Scientist: The starting design is an 80-residue minibinder against PxpB, a 5-oxoprolinase subunit from Acidobacteriota.

Target sequence: MKRGAAKIYSLGENALTVSFGDEISLATNERVLNLASRFERENHFKGFVEIVPTYTSLTIFYDVPTVRKNFPEFATAFDAVKNFAETALRQTVETVENKQRRLIEISVDFSSEFAPDLEFIATEKNLSAEVVIEIFTARTYRVFMLGFLPGFAYMGEVDERISVPRKQNPRELVPQGSVGIAGRQTGIYSLASPGGWQIIGRTDARLFTPELDVPTFLQAGDEVKFSRATKFRRM

Starting binder: MSRREREFLYRFARRGLANVAFMEILGNERAEELEEAVRAFERRLDASDDSDPADLFEVAAYLDDFLDRNIPPIVDRRRR

A model of the two together, with the target as the first chain:
Amino acid sequence: MKRGAAKIYSLGENALTVSFGDEISLATNERVLNLASRFERENHFKGFVEIVPTYTSLTIFYDVPTVRKNFPEFATAFDAVKNFAETALRQTVETVENKQRRLIEISVDFSSEFAPDLEFIATEKNLSAEVVIEIFTARTYRVFMLGFLPGFAYMGEVDERISVPRKQNPRELVPQGSVGIAGRQTGIYSLASPGGWQIIGRTDARLFTPELDVPTFLQAGDEVKFSRATKFRRM
Amino acid sequence: MSRREREFLYRFARRGLANVAFMEILGNERAEELEEAVRAFERRLDASDDSDPADLFEVAAYLDDFLDRNIPPIVDRRRR
Repeated sequence: MKRGAAKIYSLGENALTVSFGDEISLATNERVLNLASRFERENHFKGFVEIVPTYTSLTIFYDVPTVRKNFPEFATAFDAVKNFAETALRQTVETVENKQRRLIEISVDFSSEFAPDLEFIATEKNLSAEVVIEIFTARTYRVFMLGFLPGFAYMGEVDERISVPRKQNPRELVPQGSVGIAGRQTGIYSLASPGGWQIIGRTDARLFTPELDVPTFLQAGDEVKFSRATKFRRM
Repeated sequence: MSRREREFLYRFARRGLANVAFMEILGNERAEELEEAVRAFERRLDASDDSDPADLFEVAAYLDDFLDRNIPPIVDRRRR
């Protein structure tokens, strides 16, 4: 089996994108993460700014004046950074063991107060709400990428037996901490926002803490397991 | 707005542009619309010594919802 060749093209004036194709899969995403690891070393090229992975691509941001100053042998900053990306691609290793993946457990309250769409899913799938929760919590979910919302992570794959499409009419406000399903994806609203995911519970976990050195709790490549919160009963 | 919040919002904007590229890779017709929105966000951030950070995070939430509505579900797209 031969994997498709990566394609490299510009993104505006100060970035380039390495594309591994349009197939959204674990295999393609592993190629993204492997390339990203080549750029996470301290010894970056002069003018490096940041990398941003998506499901199937890695975008490299750079400071044009710095790159041009330090690499005048290339006609453009893009040509210099493209050369660095091509070098990193040639250094690609085979499938990497996931020894660096974290397993993160997140406690979720699935009570009806926090789960406005749980009964909808149960009805659509001809299951009880209790069985929906059991199926959902039985799986570990991979973080494929972070979204725009600080700390929001797109995770999958949700079991087909409880998979439902996003709402046709999104809610104007989904509370922070709401746990949702959209197709084979799950995620947690890190901040209160509009949204169309089917909401099945809520967590108190803090997904975004701007005071921390690493302000986003979840990262691409993490594995997440959800557990059922148990309310403390008072006497 | 704190310096850390401003720095994170700039990183967030770069995530937006990378996702525009991702939408283009998928052939999504609304990629240009997202790009316009992310660049408008950048311009607001550039201008925002005075910006209420809640407003910028709210715009970020709308952009994330926009992306979510315009990428395909993981499983059905990959299966034949």

How does it sit?

Colleague: Every structure and binding effect here is computed, and nothing is measured. Helices 1 and 3 make most of the contacts. Binder F8, F12 and F57 gather around target P150, while binder L34, V38, L63 and L67 surround target F148. Binder F22 lies against the target's T54–T56 loop. Salt bridges join binder R14 to target E50, and binder D65 and D68 to target R166.

Scientist: Each variant is compared with its parent, the best design so far. What do the binder substitutions E5D, R14I and F22R do?

Colleague: The variant ranks far lower, and no reliable pose emerges. Position 5 hardly reaches the target, but isoleucine cannot keep the salt bridge to target E50, and arginine brings a charge where a ring rested on target I24 and Y55. Either loss could matter.

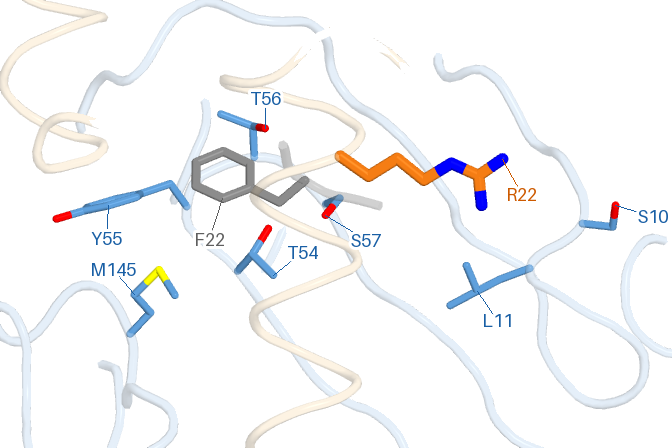
F22R overlaid on the parent's pose near target T54, Y55, T56 and M145, with the old side chain gray, the new one orange and target residues blue. Each close-up shows one of several predicted models, with close polar atoms joined by dashes; the text counts only contacts that most of the models share.

Scientist: What about E5D with R39Q and I71L?

Colleague: It ranks level with the parent. Binder positions 5 and 39 make no lasting contact. In helix 3, L71 keeps the isoleucine's contact with target Y55 and adds I24, Y154 and Q185, while binder F8 and F22 lose some packing.

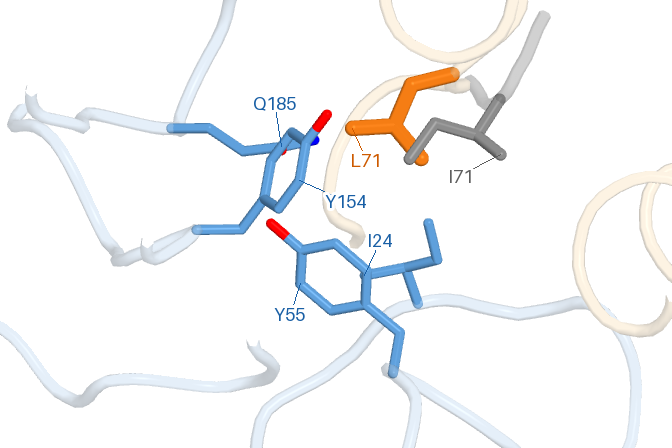
I71L with target I24, Y55, Y154 and Q185.

Scientist: And F8V with A18F?

Colleague: Predicted binding is greatly diminished, and the pose becomes uncertain. Valine has less reach than the ring that touched target P150, F208, P215 and T216. Binder A18 sits against target V52 and T59, where phenylalanine may not fit, but the two effects can't be separated.

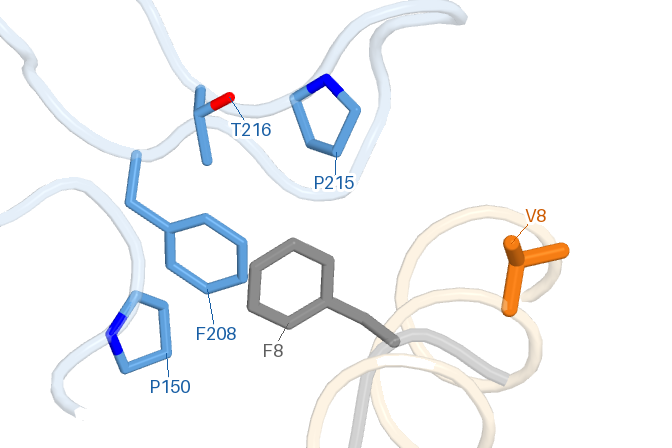
F8V overlaid on the parent's pose, with target P150, F208, P215 and T216.

Scientist: How does F8Y with A60G fare?

Colleague: The ranking is essentially unchanged. Tyrosine keeps the ring and the same four target partners. Binder position 60 only grazes target F148 and L149, with or without its methyl group.

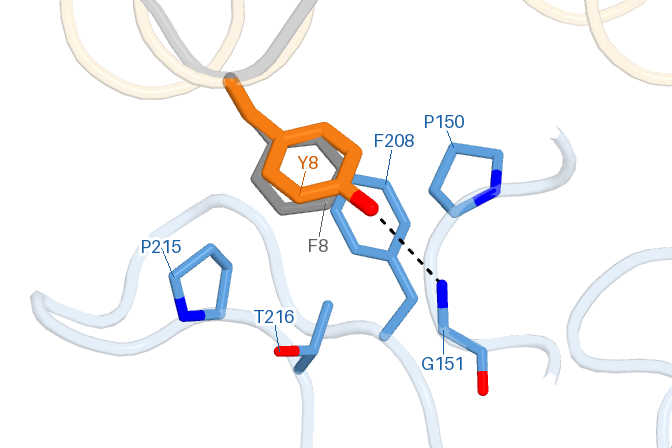
F8Y with target P150, F208, P215 and T216.

Scientist: What comes of R15W, A18V and I74V?

Colleague: That variant ranks much lower, which the contacts don't readily explain. Binder W15 keeps target V52 and L146 and adds a hydrogen bond to E50. Binder V18 adds target F61, and binder V74 trades target Q185 for E157. Crowding along helix 1 is possible, since both large drops involving position 18 enlarge it.

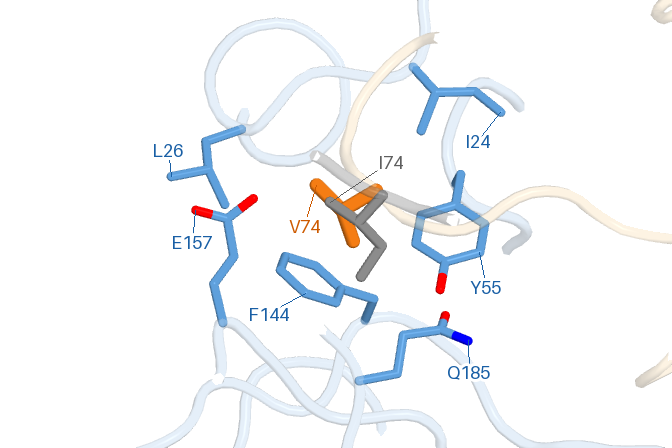
I74V with target I24, Y55, F144, E157 and Q185.

Scientist: Suppose we take R14L, N19I and D65E?

Colleague: Predicted binding holds steady. Binder L14 gives up the salt bridge to target E50 but stays on F61. Binder I19 settles onto target M145, G147 and F148, where asparagine made little contact. Binder E65 keeps the bridge to target R166 and reaches P194. Gains may offset losses.

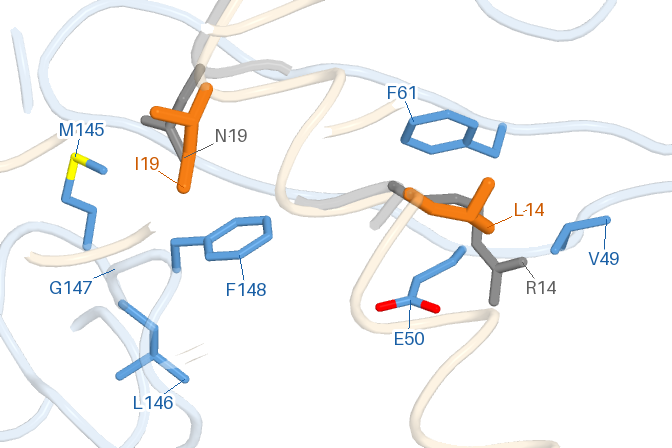
N19I and R14L with target E50, F61, M145, G147 and F148.

Scientist: And R4H, F12W and F57W?

Colleague: They leave the rank about the same. Binder H4 loses the salt bridge to target D213, and its backbone hydrogen bonding moves from target E211 to P210 and L212. Binder W12 covers target F148, L149 and P150 as before, while binder W57 keeps P150 and F208 but loses L191. The larger rings find no new partners.

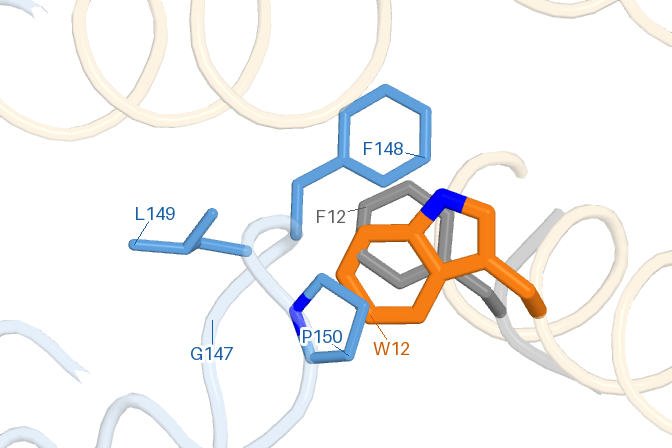
F12W with target F148, L149 and P150.

Scientist: What happens with D64A and D65E?

Colleague: The pair is predicted to boost binding and becomes the parent. Binder D64 hydrogen-bonded to the backbone of target F148 and L149, whereas alanine simply packs against them. Burying a carboxylate beside that nonpolar loop may cost more than the bonds repay. Binder E65 trades the target R166 bridge for P194, and binder I71 gains target M145, Y154 and a backbone hydrogen bond to R166. D65E also appeared in a neutral variant, which hints at D64A without isolating it.

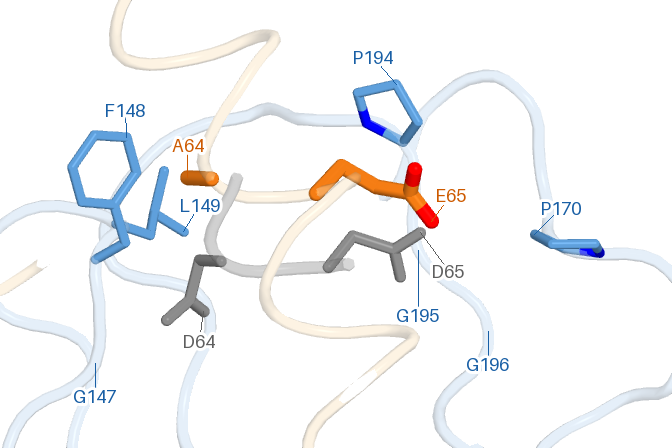
D64A and D65E with target F148, L149 and P194.

Scientist: On that parent, what of R15Y, L63E and I74L?

Colleague: It ranks about even. Binder Y15 keeps target V52 and L146. Binder E63 hydrogen-bonds to target Y154 and the F148 backbone, but binder A64 loses its packing on that loop. Binder L74 leaves target Y55, F144, R184 and Q185, staying with I24 and E157 and adding S25. It looks like an exchange of contacts.

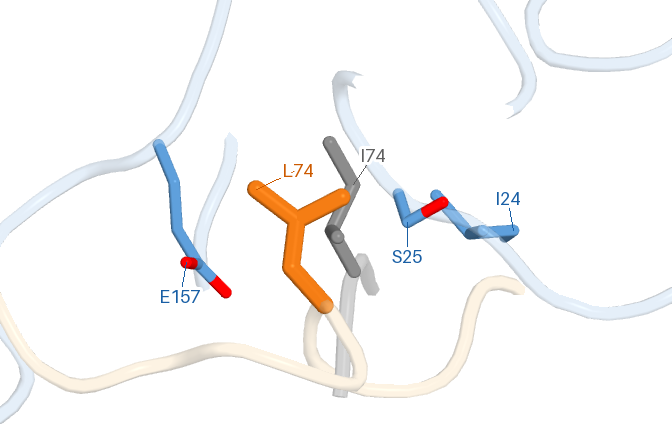
I74L with target I24, S25 and E157, the old binder overlaid on the new pose.

Scientist: How about R11H, R14K and R77K?

Colleague: The variant ranks lower. Binder H11 replaces a salt bridge to target E50 with a hydrogen bond, binder K14 keeps its own bridge, and position 77 has no stable contact either way. Weaker charge pairing is a doubtful explanation, since E50 keeps both partners. Binder I71 also loses target M145.

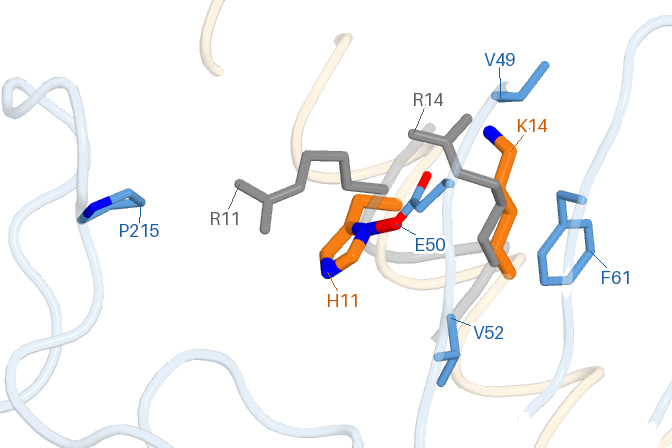
R14K and R11H with target V49, E50 and F61.

Scientist: And F8L, R15T and A61I?

Colleague: This one ranks higher and takes over as parent. Binder L8 keeps target F208 and trades P150 and P215 for P210. Binder T15 touches target G147 instead of V52 and L146, and binder I61 reaches target S193, which alanine did not. Binder N19 now hydrogen-bonds to the target F148 backbone, and binder F41 packs on that residue. Shorter side chains on helix 1 may let the loop settle, though no single substitution can be credited.

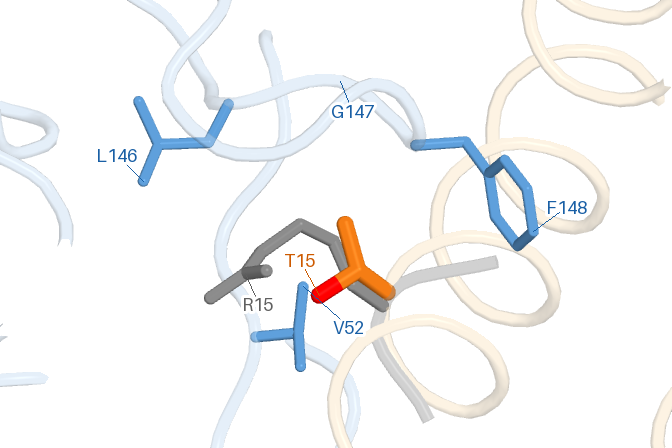
R15T with target V52, L146, G147 and F148.

Scientist: What do R11F, T15V and I25T give?

Colleague: There is no appreciable change in rank. Binder F11 rests on target E50 without a salt bridge, so that bridge seems dispensable. Binder V15 adds target V52 and L146, while binder T25 only brushes target Y9, S19 and D22, where isoleucine packed. The hydrogen bond from binder N19 disappears.

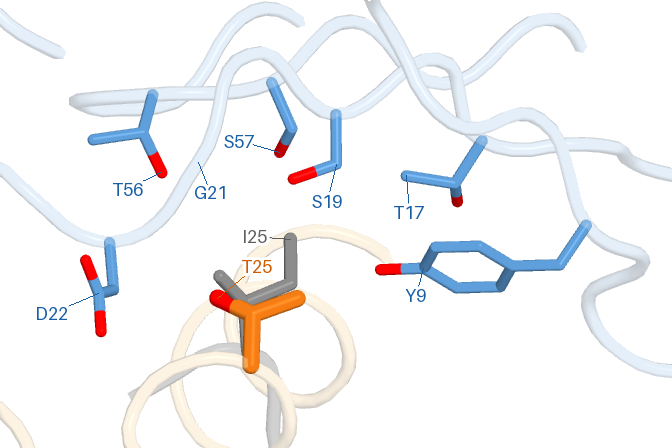
I25T with target Y9, S19 and D22.

Scientist: And F22M, Y62D and L63F?

Colleague: The variant ranks alongside its parent. Binder M22 keeps target T54, Y55 and M145 but loses I24 and T56, suggesting that a nonpolar chain can replace the ring. Binder D62 largely releases target P194, binder F63 stays on target F148, and binder D76 gains a salt bridge to target R184.

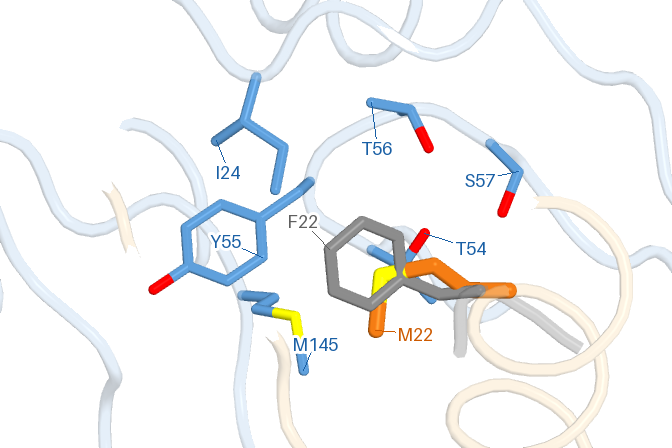
F22M with target I24, T54, Y55, T56 and M145.

Scientist: What about R14V with R77V?

Colleague: Together they are predicted to diminish binding. Binder V14 keeps target F61 but loses V49 and the E50 bridge, while binder V77 just skims target I24. Leucine lost that bridge in a neutral variant, so charge alone is an incomplete explanation. Valine's short reach and poor helix propensity may contribute at either position.

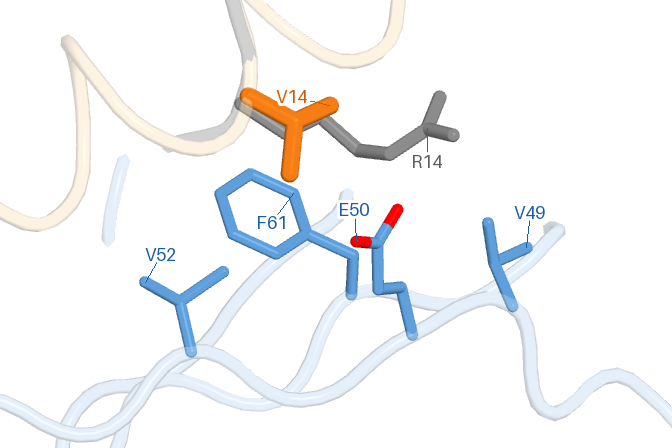
R14V with target V49, E50 and F61.

Scientist: How do F57Y, P72V and R79Q fare?

Colleague: They are predicted to boost binding and are carried forward. All three positions had little or no contact in the parent. Binder Y57 now packs on target F208, and binder V72 on target R166, A182 and W197. Binder Q79 lies against target I24 and R184 and hydrogen-bonds to E157 and Q185. Binder E65 regains its bridge to target R166, although binder D68 and I71 lose backbone hydrogen bonds there. Removing proline may help the end of helix 3 engage, but the credit is shared.

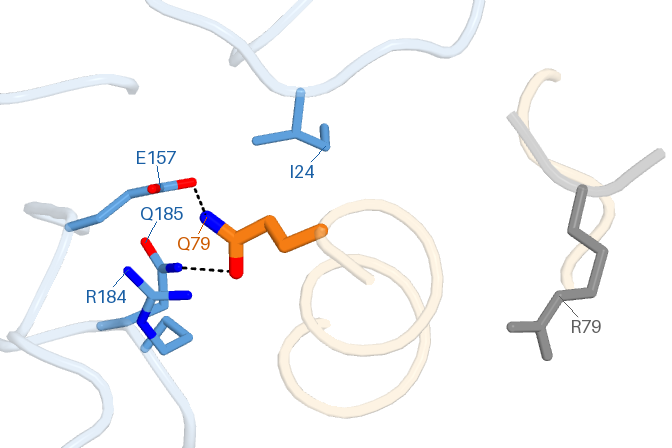
R79Q with target I24, E157, R184 and Q185, the old binder overlaid on the new pose.

Scientist: Which design is best overall?

Colleague: That one, carrying F8L, R15T, F57Y, A61I, D64A, D65E, P72V and R79Q. It ranks far higher than the start, with a confidently predicted interface.

Final binder: MSRRERELLYRFARTGLANVAFMEILGNERAEELEEAVRAFERRLDASDDSDPADLYEVAIYLAEFLDRNIVPIVDRRQR

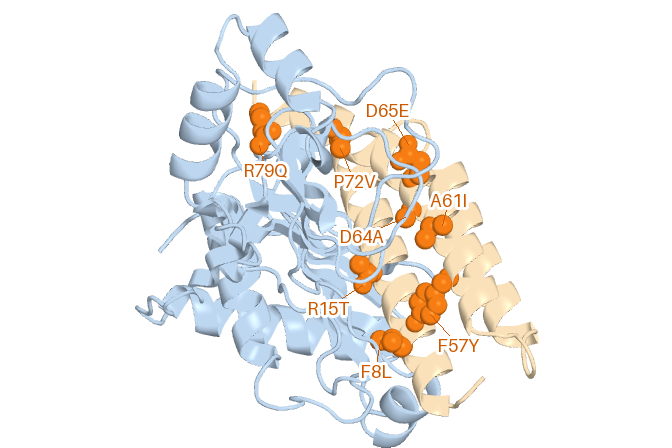
The final complex, with the target pale blue, the binder pale orange and side chains that differ from the start shown as orange spheres.

Scientist: So what does this target want?

Colleague: The predictions favor nonpolar cover for target F148 and L149, from binder F41, I61, L63, L67 and a small A64. Target P150, F208 and P210 suit hydrophobic partners at binder positions 8, 12 and 57. Along helix 1, the favored design has threonine at 15, alanine at 18 and a large nonpolar residue at 22, with R14 facing target E50. On helix 3, it pairs acidic residues at 65 and 68 with target R166, sets valine at 72 against target W197, and offers glutamine at 79 to target E157 and Q185.

The predictions argue against bulk at binder position 18, arginine at 22, and valine or isoleucine at 14, although each was tried only alongside other substitutions. Extra hydrogen bonds or larger rings do not by themselves assure a higher rank.